Researcher: The target is a Bacillales protein of the protein-tyrosine phosphatase family: MEKNYHALVDGRIYIGGAEDVPSVLENEKIDMVIDLRGETKVLHEKAIHLPIIEGIEGQNESVYRAIDQVVSAYHEGQNIYFHCKSGSNRTGAVATATLLELGKAANLKEAVKMAKTIREKINVRDELIRVLEGKYQ

The starting binder is an 88-residue minibinder: GLEEYLAQFDDPREQAAFMAVVRDAENEMKRLGMSEELLEDVIEHAFDIAQYMKLKYPDLENDPINLKKNNAVHELTLDFVRRLAREQ

Predicted complex (target, then binder):
Amino acid sequence: MEKNYHALVDGRIYIGGAEDVPSVLENEKIDMVIDLRGETKVLHEKAIHLPIIEGIEGQNESVYRAIDQVVSAYHEGQNIYFHCKSGSNRTGAVATATLLELGKAANLKEAVKMAKTIREKINVRDELIRVLEGKYQ
Amino acid sequence: GLEEYLAQFDDPREQAAFMAVVRDAENEMKRLGMSEELLEDVIEHAFDIAQYMKLKYPDLENDPINLKKNNAVHELTLDFVRRLAREQ
Repeated sequence: MEKNYHALVDGRIYIGGAEDVPSVLENEKIDMVIDLRGETKVLHEKAIHLPIIEGIEGQNESVYRAIDQVVSAYHEGQNIYFHCKSGSNRTGAVATATLLELGKAANLKEAVKMAKTIREKINVRDELIRVLEGKYQ
Repeated sequence: GLEEYLAQFDDPREQAAFMAVVRDAENEMKRLGMSEELLEDVIEHAFDIAQYMKLKYPDLENDPINLKKNNAVHELTLDFVRRLAREQ
């Protein structure tokens, strides 16, 4: 089966879409799945639901919470998969921030480019870019 | 698409309310000359708002559609459409 998820940090952090969860769990050692989508009836067995919703009160906090969970779990030795629907906007925002938090990129502009190189489908929209600018610039 | 999100509502009245939000959003997209390829993003966003508002404004007894909740979903969805249009 073709892999449509990508390694943000090889062996440790993977990113992609909701449809890629079975594949990543089969092929990688994942301890924690972080689902960034809005409310859903069914979560995967290992999933934590940390929804990011653009344009609502608490938007920025929802992004910060997701970043903190990924970075904390990583430092605790856990292997992580995080995703939204398509792995483009919300996933891209958290991936970009993770690269900054882990010191893999020197600044936000570099982190955005690095995330997109890792996963071409990433396209962080202006509203979430502004959230990241507020936190990292 | 739309069908995958509609399946997540148990109440036909909730389904109808969501369809109305999507229809109004699509009409606004057409009015603003937006690409049809953005429709999937708009539907997903409308769904996320609807689910968020469902948690924030739980329905009252014998009132499965909260009017304040539905109005908020509608307005926030149109705001999203207009923000996407400005990015064009």

How does it sit?

Modeller: All structures and binding outcomes here are computed, and none is measured. Binder helix 3 lies along target loops: E44 and D48 form salt bridges with target R90, H45 hydrogen-bonds to the backbone of target E54, Y52 packs against target I53 and I56, and Q51 and L55 meet target E39. On helix 4, R83 pairs with target E54, while L84 and E87 reach target R125 and D126. Binder E4 and D10 pair with target K85 and K41.

Researcher: What does F47Y+Y52H do?

Modeller: Computed binding goes up, making this candidate the running best. On helix 3, Y47 only grazes target E39, as phenylalanine does, and the smaller H52 keeps the packing on target I53 and I56. These similar contacts leave the gain unexplained.

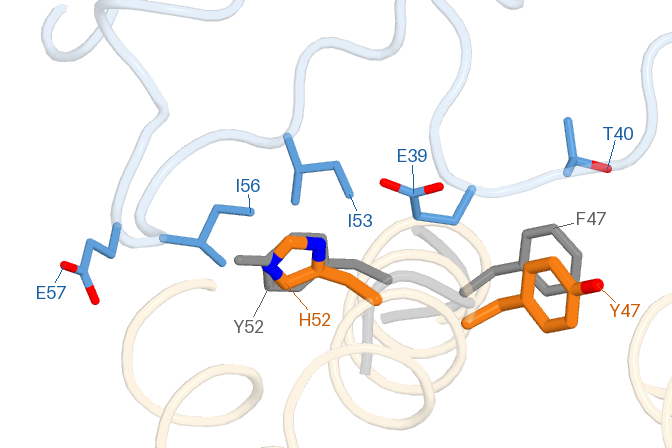
Y52H and F47Y near target E39, I53 and I56, with old side chains gray, new ones orange and target residues blue. Only one of the repeated predictions is pictured each time, with dashes for its possible hydrogen bonds; a bond that most other predictions lack is treated as absent in the text.

Researcher: And D48N+L76K?

Modeller: It is predicted to be severely damaging, with no reliable pose. Asparagine removes the charge that pairs with target R90, and lysine puts a charge on helix 4 beside target G55 and hydrophobic I56. Either could be responsible.

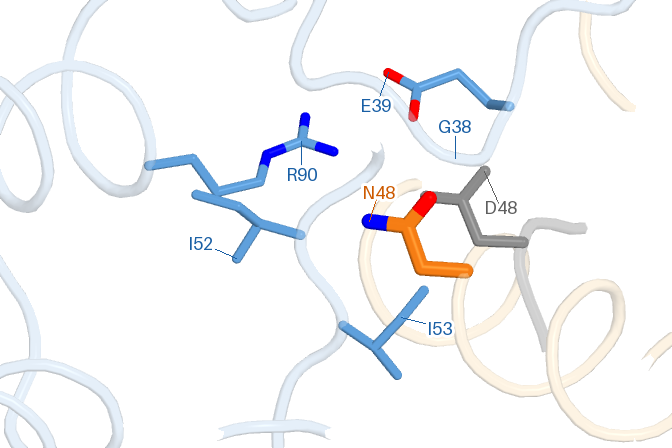
D48N near target G38, I53 and R90.

Researcher: What about Y47F+Q51M+H52Y?

Modeller: Computed binding goes down. F47 and M51 both pack on target E39, and Y52 keeps the isoleucine contacts, but binder E87 loses its packing on target R125. More contact with E39 does not ensure a better prediction.

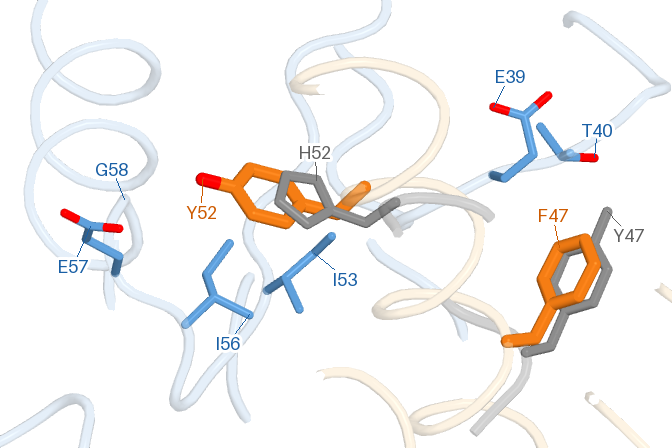
H52Y and Y47F near target E39, I53 and I56.

Researcher: How does Y5W+H45Y+L76Y fare?

Modeller: The calculation favors it, and it becomes the running best. W5 on helix 1 and Y76 turn glancing contacts into packing on target K85 and I56, respectively. Y45 preserves the hydrogen bond to target E54's backbone. The larger rings plausibly fill space better, even though binder E40 loses a salt bridge with K85.

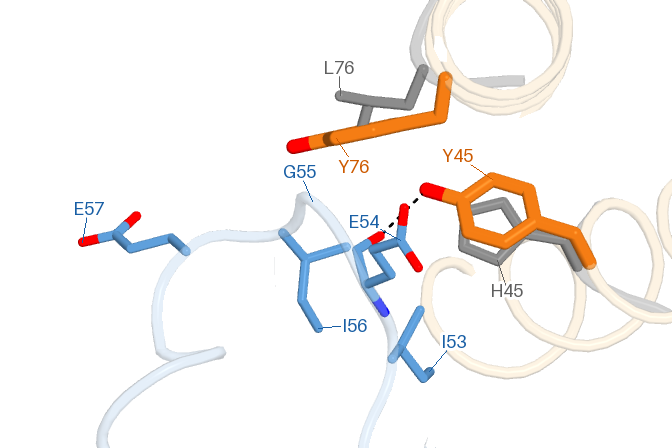
H45Y and L76Y near target E54, G55 and I56.

Researcher: What happens with Q51L+F80L?

Modeller: Computed binding drops sharply. L51 gains packing on target E39, but L80 on helix 4 only brushes target E54 and R125. Phenylalanine's broad ring may cover those long side chains better, though the leucine at 51 could also hurt.

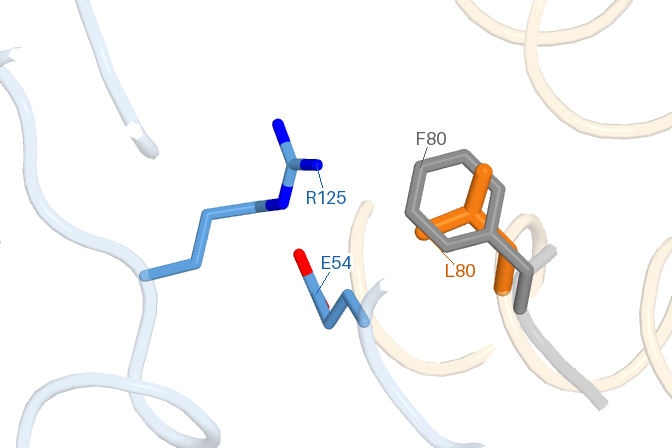
F80L near target E54 and R125.

Researcher: And H52Y+Y76I?

Modeller: It is strongly disfavored by the calculation. Both positions keep their isoleucine contacts and Q51 gains target E39, but binder D48 loses its packing on target I53. A bulkier ring at 52 and a branched side chain at 76 may shift the fit.

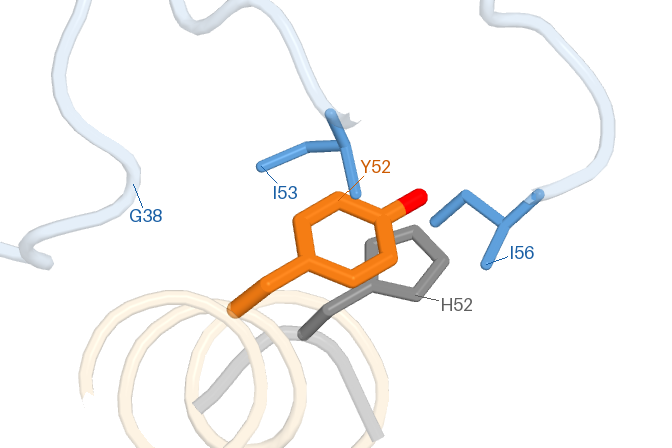
H52Y near target G38, I53 and I56.

Researcher: What of Y47S+F80L+R83K?

Modeller: It is computed to be highly unfavorable, and the pose is uncertain. The edits remove rings that pack on target E39, E54 and R125, and shorten the salt-bridge partner of E54. Their separate costs are unknown.

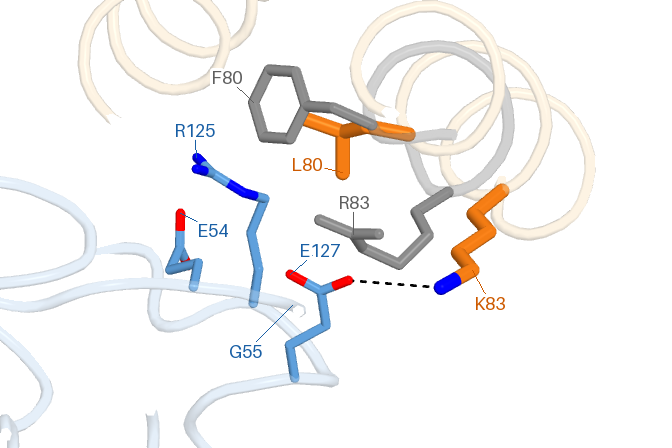
R83K and F80L near target E54 and R125.

Researcher: How about Q51K+Y76F?

Modeller: Computed binding falls steeply, with no dependable pose to inspect. Position 76, which packs on target I56, loses only a hydroxyl, while 51 gains a charge near target G38 and T40. The earlier contacts offer no clear explanation.

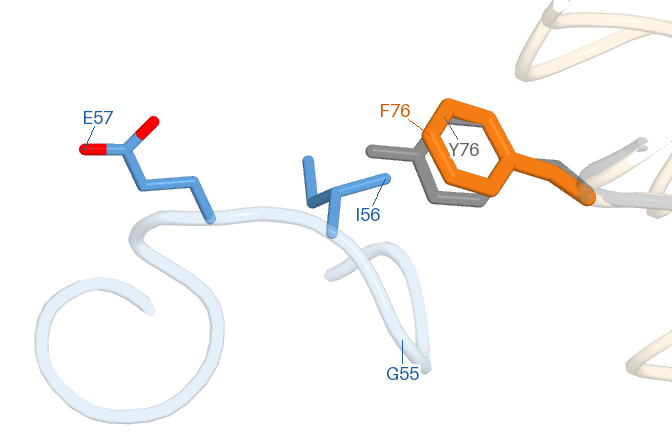
Y76F near target G55, I56 and E57, with the variant overlaid on the earlier pose.

Researcher: And W5N+Y76G?

Modeller: The calculation heavily disfavors it and finds no convincing placement. The rings against target K85 and I56 are both gone, and glycine may also loosen helix 4.

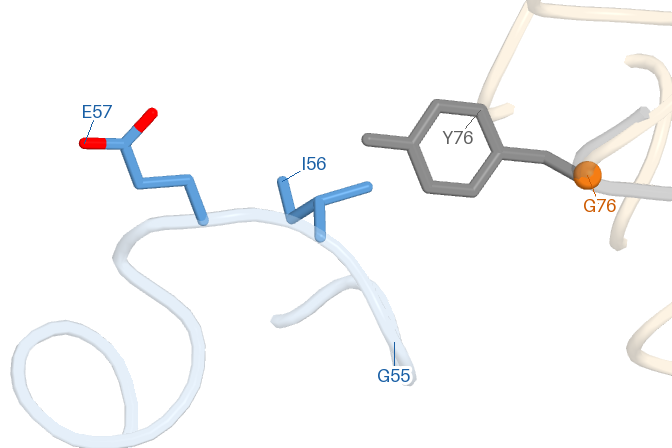
Y76G near target G55 and I56, with the variant overlaid on the earlier pose.

Researcher: What does Y45K+L84R+E87Q give?

Modeller: It is predicted to be very damaging, again without a trustworthy pose. Y45's ring on target E54 is removed, and arginine replaces the leucine against target R125, possibly causing repulsion. Glutamine removes the like-charge pairing with target D126, but any benefit is hidden.

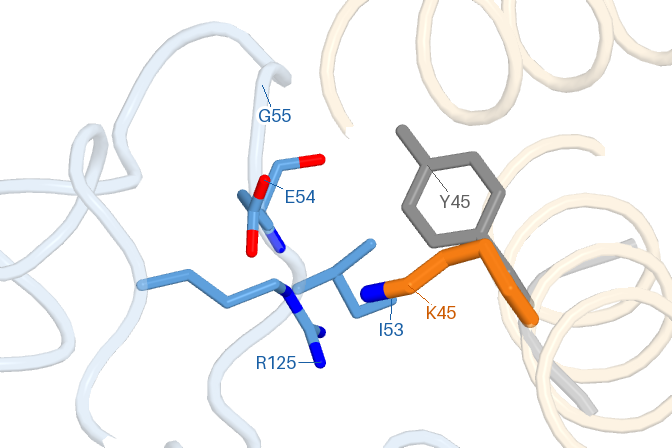
Y45K near target I53 and E54, with the variant overlaid on the earlier pose.

Researcher: What about D48E+N62D?

Modeller: Computed binding goes up, and this is now the running best. The longer E48 retains the salt bridge with target R90 and hydrogen-bonds to target G38's backbone, giving up packing on I53. Binder Q8 gains a backbone hydrogen bond with target K41, and Q51 and L55 replace Y47 against target E39. Loop position 62 has no stable target contact before or after, so E48 is the likelier cause, though it is not isolated.

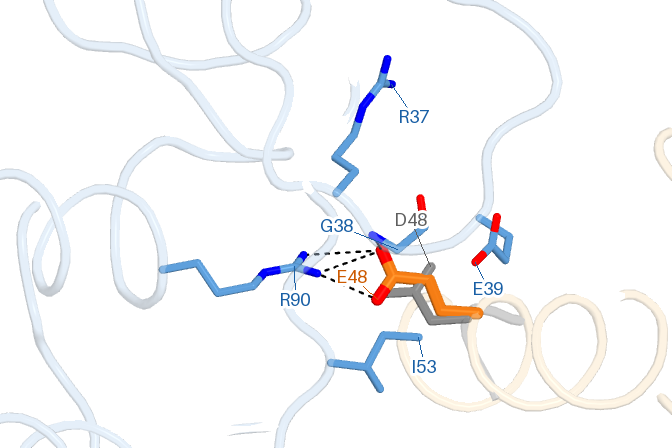
D48E near target G38, I53 and R90.

Researcher: And W5Y+L55K+D63P?

Modeller: It is computed to be strongly unfavorable, and the binder sits differently. Positions 5 and 55 lose their packing on target K85 and E39. Position 63 stays out of contact, but proline could reshape its loop.

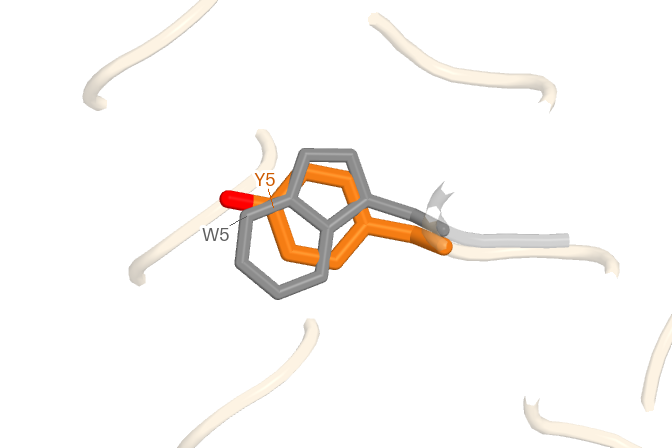
W5Y with the old binder overlaid on the new pose, and no target residue near enough to draw.

Researcher: How does A7P+L55K+L67Q compare?

Modeller: It is predicted to be tolerated, about level with the running best, which stays. Positions 7 and 67, on helices 1 and 4, make no lasting target contact either way. K55 loses leucine's packing on target E39, so that contact appears dispensable.

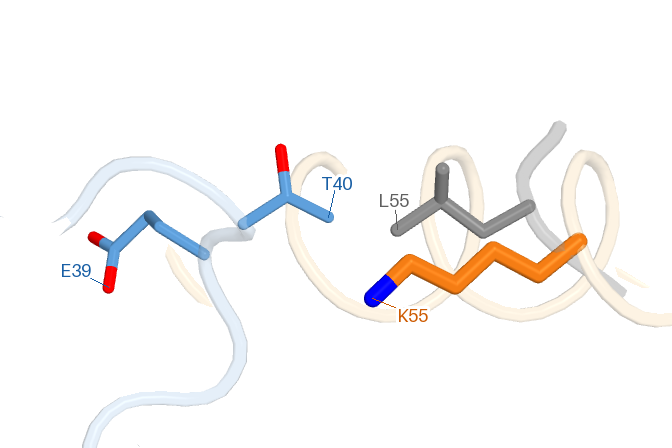
L55K near target E39 and T40.

Researcher: What happens with W5E+L84Q?

Modeller: Computed binding goes far down. E5 leaves target K85, and polar Q84 only skims target R125. Binder Q8 loses its bond to target K41, E44 loses target K85 and R90, and E48 approaches the like-charged target E39. Removing these hydrophobic side chains seems to unsettle the wider interface.

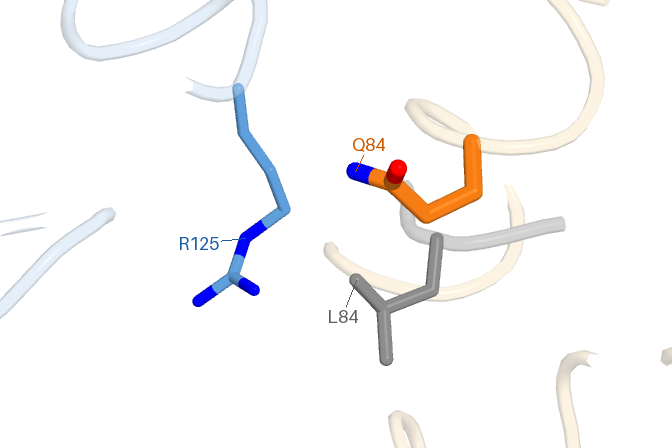
L84Q near target R125.

Researcher: And Q8M+L55K+L78M?

Modeller: Computed binding is essentially unchanged, so the running best stands. M8 loses the hydrogen bond with target K41 and W5 slips off target K85, but K55 forms a salt bridge with target E39, perhaps compensating. Position 78 on helix 4 remains out of steady contact.

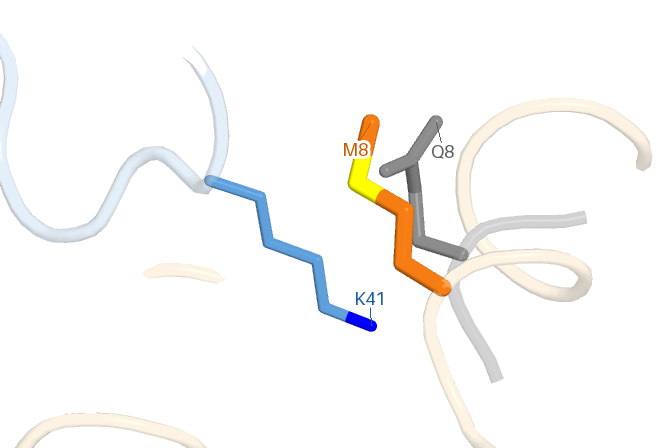
Q8M near target K41.

Researcher: What of Q8M+Q51M?

Modeller: It is predicted to be markedly damaging. M8 loses target K41, while M51 packs on target E39 just as glutamine does. Q8M is tolerated in the previous candidate, which suggests that M51, or the lack of K55's compensation, is the problem.

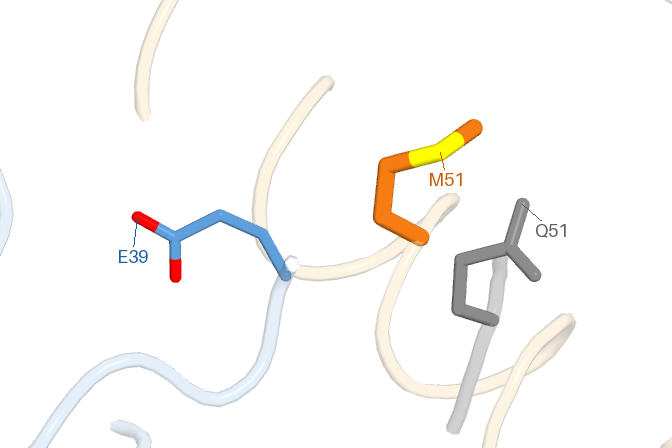
Q51M near target E39.

Researcher: And E48S+Q51H+L55N?

Modeller: The calculation disfavors it. S48 hydrogen-bonds to the backbone of target G38 and E39 but cannot form a salt bridge with R90. H51 and N55 lose packing on E39. Binder W5 and E44 move onto E39, giving up target K85 and R90, respectively. Trading salt bridges for neighbouring like charges plausibly explains the decline.

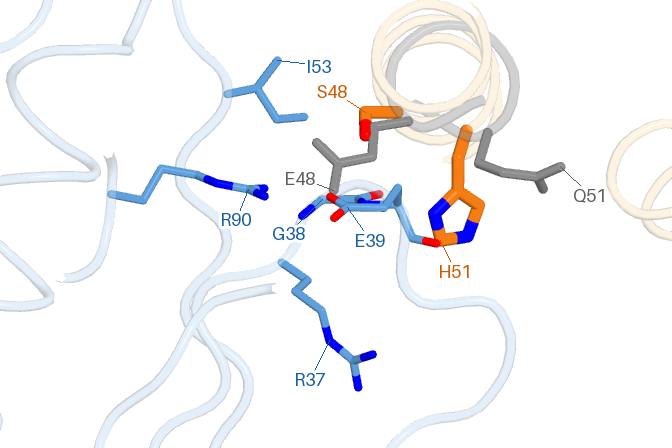
E48S and Q51H near target G38, E39 and R90.

Researcher: Which design is best overall?

Modeller: The running best, carrying Y5W+H45Y+F47Y+D48E+Y52H+N62D+L76Y. Its computed binding is far better than the start's, and its interface is confidently predicted: GLEEWLAQFDDPREQAAFMAVVRDAENEMKRLGMSEELLEDVIEYAYEIAQHMKLKYPDLEDDPINLKKNNAVHEYTLDFVRRLAREQ

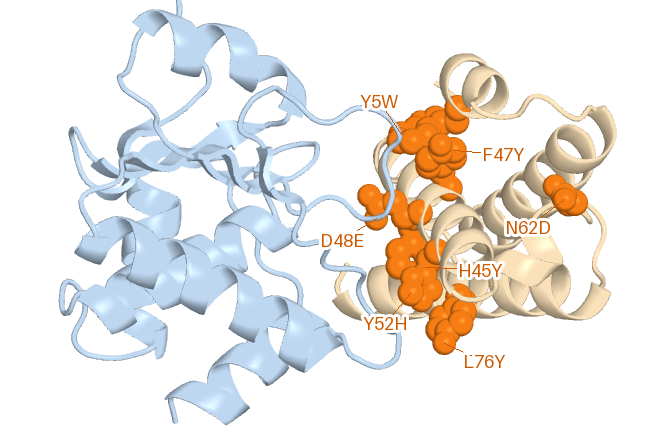
The final complex, with the target pale blue, the binder pale orange and side chains that differ from the start as orange spheres.

Researcher: What does this target want from a binder?

Modeller: The predictions favor acidic binder residues at 44 and 48 facing target R90, with E48 also reaching G38's backbone. They favor rings along the target's loops: W5 at K85, Y45 at I53 and E54, H52 at I53 and I56, Y76 at I56, and F80 across E54 and R125. Binder R83 supplies a positive partner for target E54, and L84 a hydrophobic surface for target R125.

Binder position 55 can accept lysine, whereas every candidate replacing Q51 is disfavored. The predictions argue against neutralizing 48, shrinking the rings at 5, 76 or 80, restoring tyrosine at 52, or making 84 polar. Since the edits come in groups, these preferences are inferences about each position.